# Mutating a minibinder against a bacterial transposase

The target was a bacterial transposase IS116/IS110/IS902 C-terminal domain-containing protein.

Target sequence: MHLIPQSKLAQNIQSITGFGIICATELAAEIGTISRFASEPALARYIGMAPLDNSSGVYSGTKAGKQINRRAKAAMMTAVARHYYHTPQSKEYYLKKRAEGKKHNQAVRSLGRHITRVIWSLVKHDKFYVERVNLKESA

Starting binder sequence: NKEREELLEEAKLIIKGLAEILKERLLKSKDREKVIKDYKGFVKGTVIDDDEYDPEIKEEGLEYQEEQIEKVLKEVE

Structure prediction before any mutation:
């Protein structure tokens, strides 16, 4: 019996398979409120799920413009891995990315970015995760 | 410096988090070698192959990975 209620953000995140209370609470704490972000891509950059940095990283060694929340990124990577093991549709998505020639890290980040879109949608509509088409390439 | 310290912390948090998954899978699986190989594969894909981490961070990450494996194996024995 916990005395501290989970935020709506944490509840929405926790509903996603593989996102347990620890990861969901950590992510919610690091994000604060989703309304701080103008768009889903902005959230994705903040939590380290953007596919390529837009700051050229290699030459500067620093991220110009937007900072990644390193704790949020770590929580996402762990939760995405757990999600991968427990969600057949997401494992298929990963395998599709590998078949397209992406390496493991690229495929995992693509899955993480897809899940970021799920988080955005769940929070914006105040819903809980179900096995829906929108996770699995809603195309 | 501070940015480098943050990146090392990030790498270790990922490796530690993946080790919790390793522990859960070891308790359920008869094929320990495959489960450990899978864990190392995720560490490789999420840390070792990530260009944001310099070689020294990757080396420390691999050492930490081995520490996590040893710790988890003791916990499930």
């Amino acid at each position: 019996m916990h005395l501290i209620p989970q935020s709506k953000l944490a509840q929405n995140i926790q509903s996603i398979t593989g996102f347990g209370i620890i990861c969901a609470t950590e992510l919610a704490a690091e994000i604060g409120t989703i309304s701080r972000f103008a768009s889903e891509p902005a959230l994705a950059r903040y939590i380290g799920m953007a596919p390529l940095d837009n700051s050229s990283g290699v030459y500067s060694g620093t991220k110009a413009g937007k900072q990644i929340n390193r704790r949020a990124k770590a929580a996402m990577m762990t939760a995405v891995a757990r999600h991968y093991y427990h969600t057949p549709q997401s494992k298929e998505y990963y395998l599709k990315k590998r078949a397209e020639g992406k390496k493991h890290n690229q495929a995992v980040r693509s899955l993480g970015r897809h899940i970021t879109r799920v988080i955005w949608s769940l929070v914006k509509h105040d819903k809980f995760y179900v096995e829906r088409v929108n996770l699995k390439e809603s195309a | 410096n501070k940015e480098r310290e943050e990146l090392l912390e990030e790498a270790k948090l990922i490796i530690k988090g993946l080790a919790e998954i390793l522990k859960e899978r070891l308790l359920k699986s008869k094929d320990r070698e495959k489960v450990i190989k899978d864990y190392k594969g995720f560490v490789k894909g999420t840390v070792i192959d990530d260009d944001e981490y310099d070689p020294e961070i990757k080396e420390e990450g691999l050492e930490y990975q081995e520490e996590q494996i040893e710790k988890v194996l003791k916990e499930v024995e």

All structures and effects described here were computed, and none was confirmed by experiment.

Trial 1. The mutation G to D at position 45 had a strongly negative predicted effect. In the binder's second helix, G45 had only grazed target H104 and N105. D45 packed against H104 and new hydrogen bonds formed to N105, but binder I21 lost its packing with target A81 and Y85, as did binder F42 with target Y84. Making room for a side chain may have disturbed that hydrophobic patch. The starting design remained the baseline.

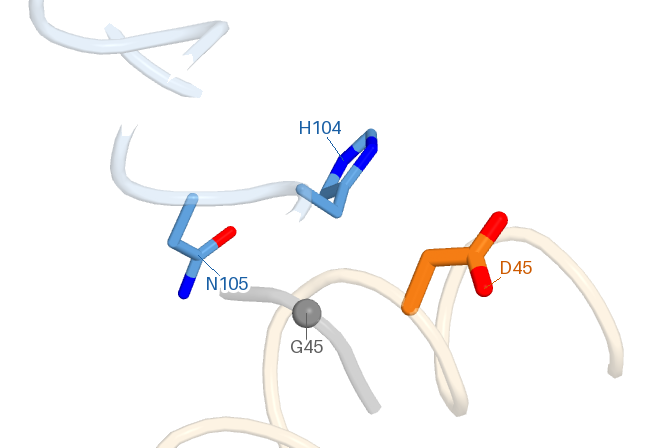
G to D at position 45, with the old residue in gray, the new one in orange, and target H104 and N105 in blue. Only one of the repeated predictions is pictured each time, with dashes for its possible hydrogen bonds; only those that persist from model to model count as bonds in the text.

Trial 2. Changing L to E at position 18 was predicted to diminish binding sharply. L18, in the binder's first helix, had lightly touched target T78 and A81, and the variant could not be placed reliably. A charge is probably costly in this largely nonpolar spot, and the leucine may also have supported the binder's own fold.

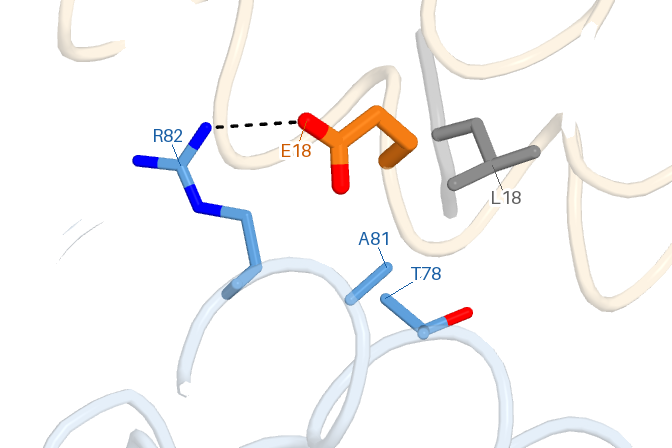
L to E at position 18, beside target T78, A81 and R82.

Trial 3. Together, F to H at position 42, G to Y at position 45 and Y to D at position 53 made a far poorer predicted binder. Binder F42 had nestled among target A81, Y84, Y85 and H104, while binder G45 and Y53 made only glancing contacts. No dependable pose emerged. A more polar ring at 42 or crowding at 45 could explain this, though their effects could not be separated.

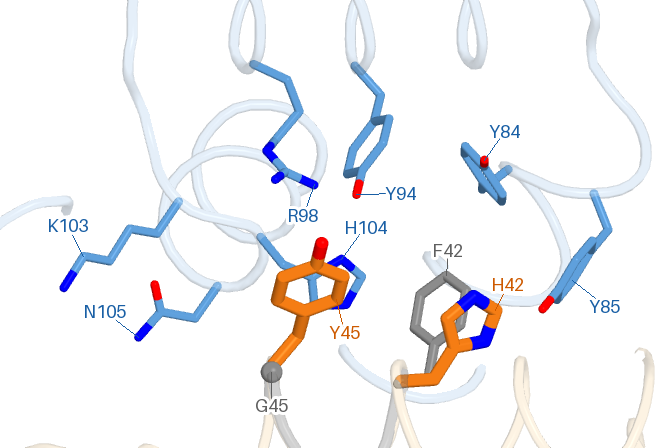
F to H at position 42 and G to Y at position 45, near target Y84, Y85, H104 and N105.

Trial 4. The mutation E to D at position 52 was computed to be unfavorable. From a binder loop, E52 had formed salt bridges with target R70 and K73, whereas D52 merely brushed them. Aspartate keeps the negative charge but is a methylene shorter, so in this design it apparently lacked the reach to pair well.

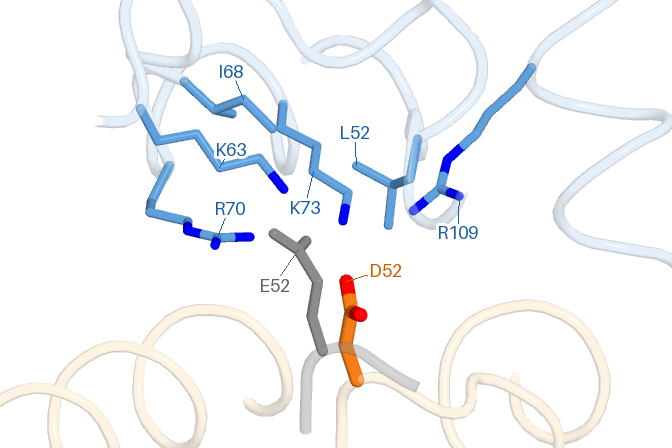
E to D at position 52, with target R70, K73 and R109 among its neighbors.

Trial 5. A variant with E to H at position 3, I to D at position 21 and E to D at position 24 underperformed in silico. Binder I21 had packed against target A81, R82 and Y85, and D21 traded this for a salt bridge to R82. Binder D24 lost the bridge that E24 had made to that arginine, binder H3 hardly reached target R70, and the pose shifted. The new charge pair probably did not repay the lost packing.

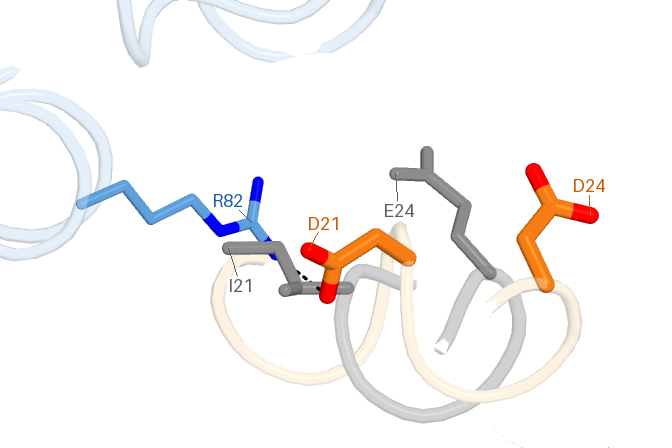
I to D at position 21 and E to D at position 24, shown with target R82.

Trial 6. Combining I to N at position 48, G to A at position 61 and E to N at position 77 was predicted to boost binding. None of these positions touched the target consistently before or after, although binder G45 gained a backbone hydrogen bond to target N105. Alanine favors helices more than glycine does and may have steadied the binder's third helix, but the contacts singled out no cause. All three mutations entered the baseline.

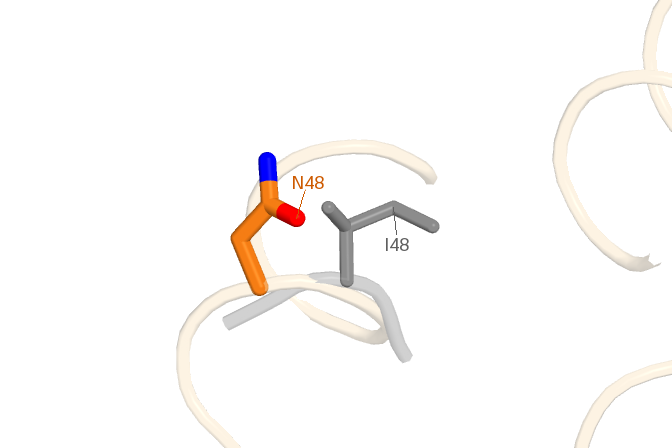
I to N at position 48, with no target residue close enough to draw.

Trial 7. For E to R at position 10, D to Q at position 38 and F to Q at position 42, the predicted effect was strongly negative. Binder E10 had made salt bridges with target R70 and K73, so an arginine there would face like charges. Binder Q42 removed the ring that had rested on the patch around target Y84, while binder D38 had only skimmed target Y85. Repulsion, lost packing or both may explain why no reliable complex was found.

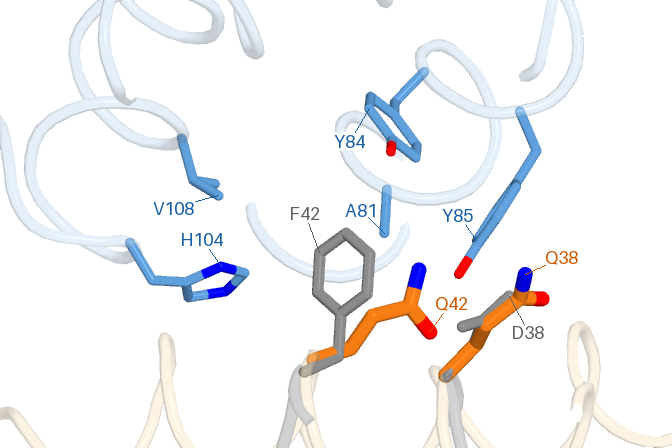
F to Q at position 42 and D to Q at position 38, with target A81, Y84, Y85, H104 and V108.

Trial 8. The set of L to Q at position 18, D to T at position 50 and E to T at position 52 was computed to be highly unfavorable. The neutral threonines gave up the binder loop's salt bridges, from D50 to target K73 and R109 and from E52 to target R70. Binder Q18 stayed in light contact, and binder E10, L13 and F42 each lost a packing partner. Removing acids opposite so basic a surface likely contributed.

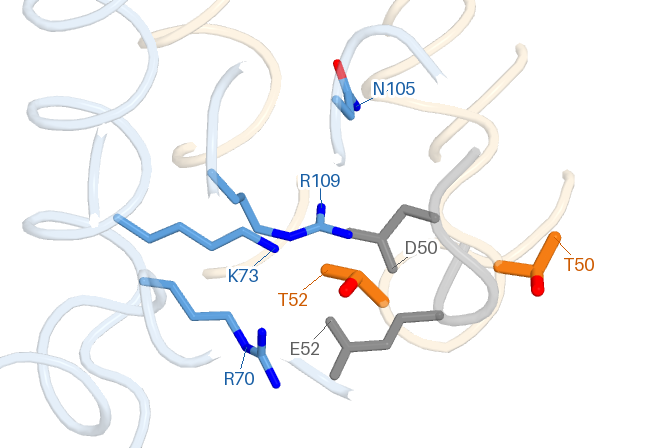
E to T at position 52 and D to T at position 50, facing target R70, K73, N105 and R109.

Trial 9. Mutating L to F at position 18, D to I at position 38 and E to D at position 52 gave a poorer predicted binder. Binder F18 now packed against target T78 and A81, and binder I38 against target Y85, while D52 this time kept the bridge to target R70. However, Y85 lost its hydrogen bond from binder R25 and its packing with binder F42, and binder G45 let go of target N105. The added hydrophobic contacts may have displaced more useful ones.

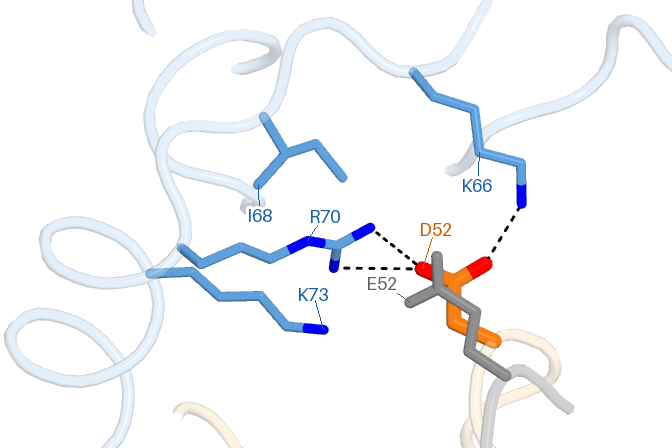
E to D at position 52, near target K66, I68, R70 and K73.

Trial 10. With G to S at position 17, E to D at position 20 and R to E at position 25, the design greatly underperformed in silico. Along the binder's first helix, S17 gained packing against target T78, D20 lost a faint contact with target R82, and E25 still lay against target Y85 but without the arginine's hydrogen bond. Binder F42 also slipped off Y85. A looser hold on that tyrosine and crowding at 17 were both plausible causes.

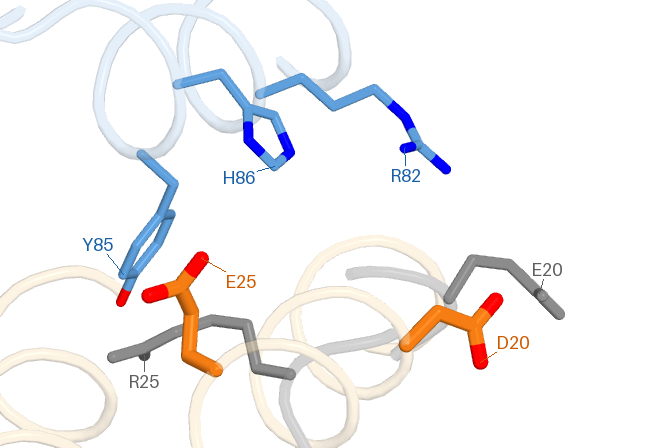
R to E at position 25 and E to D at position 20, beside target R82, Y85 and H86.

Trial 11. Applied to the updated baseline, G to D at position 45 left predicted binding about the same. Binder D45 again packed against target H104, replacing the glycine's backbone hydrogen bond to target N105. Binder T46 gained a hydrogen bond to H104, while binder F42 lost target Y85 and binder D50 lost target R109. The contrast with trial 1 suggested that the cost depended on the rest of the binder. The mutation was not kept.

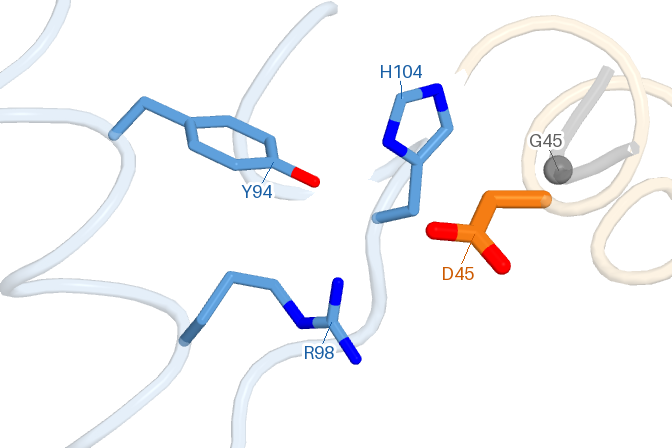
G to D at position 45, shown with target Y94, R98 and H104.

Trial 12. The mutations L to E at position 7, E to Y at position 10 and G to E at position 17 were predicted to diminish binding severely. The binder had no trustworthy placement. Tyrosine could not reproduce the salt bridges from binder E10 to target R70 and K73, and a new acid at 7 was apparently no rescue. A long, charged side chain at 17 may also have crowded target T78.

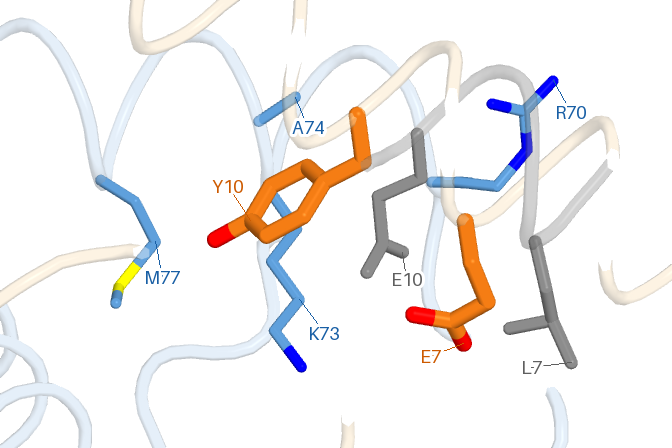
E to Y at position 10 and L to E at position 7, near target R70, K73, A74 and M77.

Trial 13. Changing D to E at position 38 was computed to be roughly neutral. Either acid, sitting in the binder's second helix, made only marginal contact with target Y85, which probably explains why length mattered little. Binder G45 lost its backbone hydrogen bond to target N105 at no evident cost. The baseline kept D38.

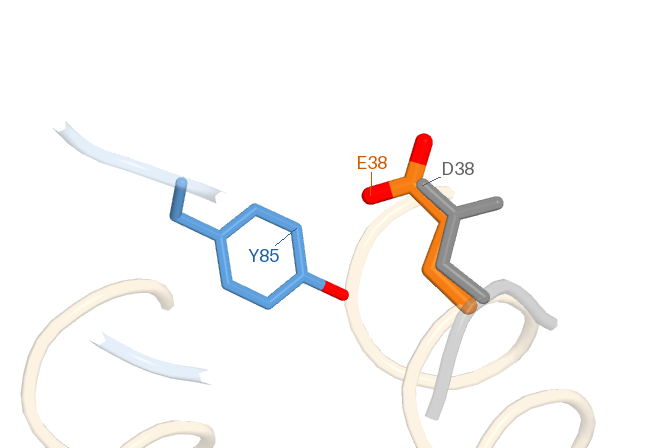
D to E at position 38, next to target Y85.

Trial 14. A design carrying E to K at position 9, E to D at position 10 and E to D at position 52 was a much poorer predicted binder. Binder D10 formed a salt bridge with target R71 instead of R70 and K73, and the pose moved. Binder I14, R25 and F42 lost interactions with target M77, Y85 and H104, respectively. Since position 9 had no lasting contact and D52 still bridged to R70, the shorter acid at 10 was a reasonable but unproven suspect.

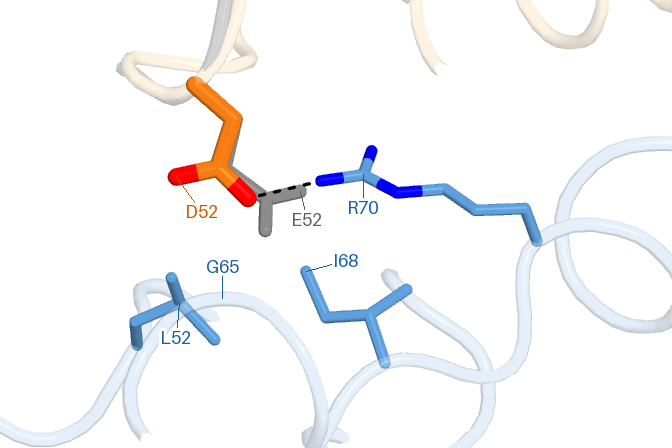
E to D at position 52, with target L52, G65, I68 and R70.

Trial 15. The mutation F to W at position 42 had a positive predicted effect. Like the phenylalanine, binder W42 packed against target A81, Y84, H104 and V108, though no longer against Y85, and binder D50 gained a hydrogen bond to target N105. The larger indole ring may have filled this mostly nonpolar patch more completely, even without new partners. W42 joined the baseline.

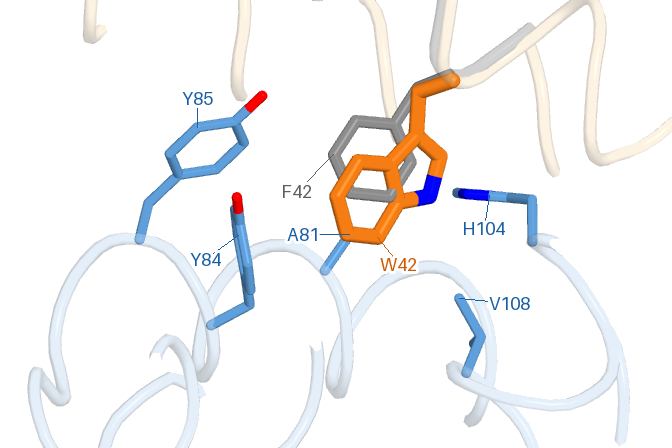
F to W at position 42, among target A81, Y84, Y85, H104 and V108.

Trial 16. Introducing L to D at position 7, E to F at position 10 and L to M at position 13 was computed to be very unfavorable. Binder L7 had rested against target R70 and binder L13 against target A74, flanking the salt bridges of E10. The variant found no convincing pose. Losing the charge at 10 was a likely reason, although the leucine mutations could have added to it.

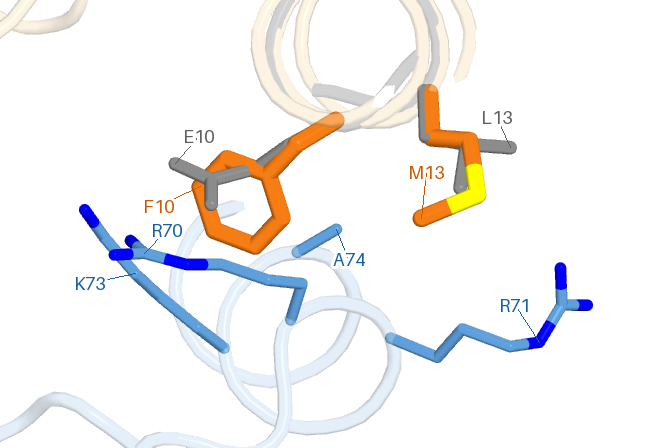
E to F at position 10 and L to M at position 13, beside target R70, R71, K73 and A74.

Trial 17. With G to D at position 45, Y to E at position 64 and E to K at position 70, the binder underperformed in silico by a wide margin. D45 again swapped the backbone hydrogen bond to target N105 for packing against target H104, and binder W42 lost target Y84 and V108. Aspartate may have hindered the larger ring. Binder positions 64 and 70, in the third helix, made no persistent target contact but could have affected the fold.

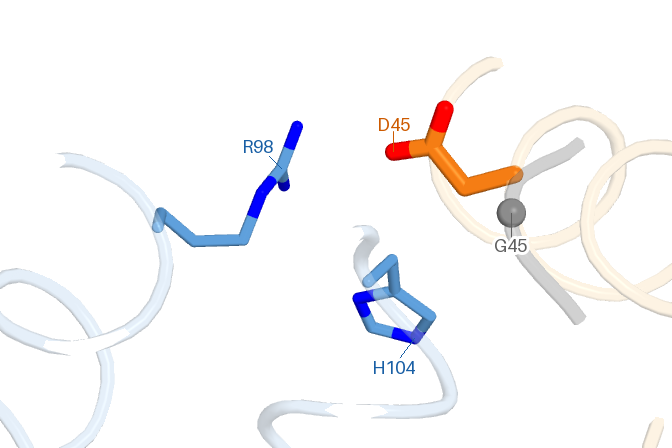
G to D at position 45, near target R98 and H104.

Trial 18. On its own, E to I at position 10 was predicted to diminish binding greatly. Binder E10 had both packed against target R70 and K73 and paired with their charges, and with isoleucine the complex could not be modelled with confidence. This trial isolated position 10, and it suggested that a hydrophobic side chain cannot stand in for the carboxylate.

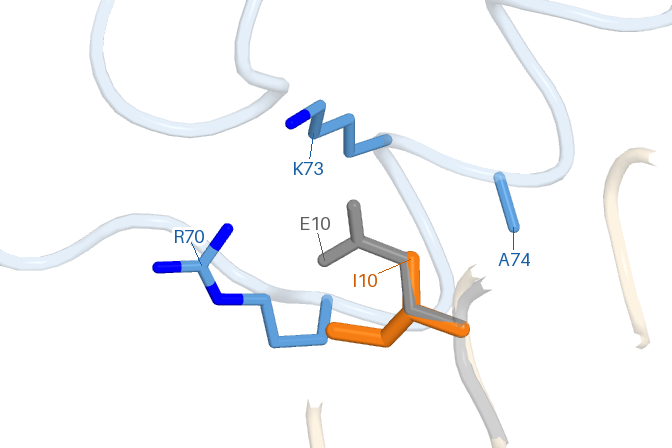
E to I at position 10, facing target R70, K73 and A74.

Trial 19. For D to E at position 50, the predicted effect was negligible. Binder E50 kept the salt bridge to target R109 and added one to target K73, but dropped the hydrogen bond to target N105. Binder G45 also lost its bond to N105, while binder T46 gained one to target H104. The exchanges seemed to cancel, and the baseline retained D50.

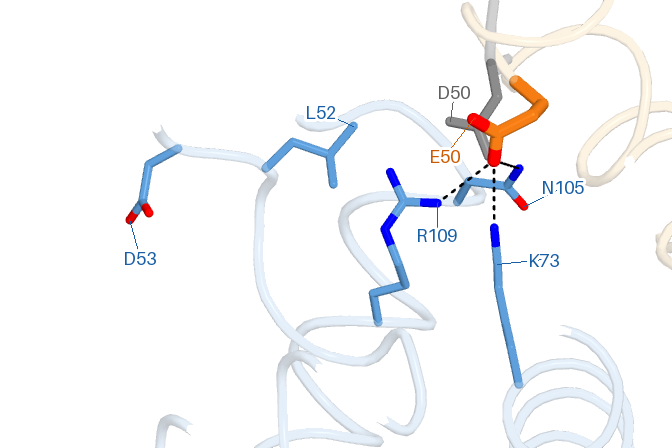
D to E at position 50, with target K73, N105 and R109 nearby.

The best design overall came from trial 15. It carried F to W at position 42, I to N at position 48, G to A at position 61 and E to N at position 77, and it outperformed the start in silico with a confidently modelled interface.

Final binder sequence: NKEREELLEEAKLIIKGLAEILKERLLKSKDREKVIKDYKGWVKGTVNDDDEYDPEIKEEALEYQEEQIEKVLKEVN

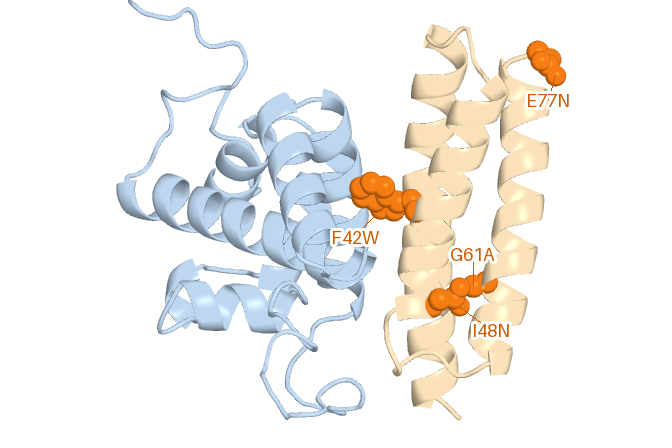
The whole final complex, with the target in pale blue, the binder in pale orange and the side chains that differ from the start as orange spheres.

Against this target, the predictions favored acids facing the basic R70, K73 and R109. Glutamate at binder position 10 was the clearest case, since every variant without it fared far worse. In the binder's loop, either acid served at 50, and glutamate beat aspartate at 52 when tested alone. The predictions also favored a large aromatic at binder position 42, tryptophan over phenylalanine, against target A81, Y84, H104 and V108.

Around these anchors, the best design kept hydrophobic L7, L13, I14 and I21 along its first helix, E24 paired with target R82, R25 against target Y85, and D49 hydrogen bonded to the backbone of target H104 and N105, although none was tested alone. The predictions argued against a negative charge at binder position 18 and favored leaving glycine at 45, where aspartate was neutral at best. Combinations that stripped the loop's acids or put polar residues at binder position 21 or 42 were also computed to be unfavorable.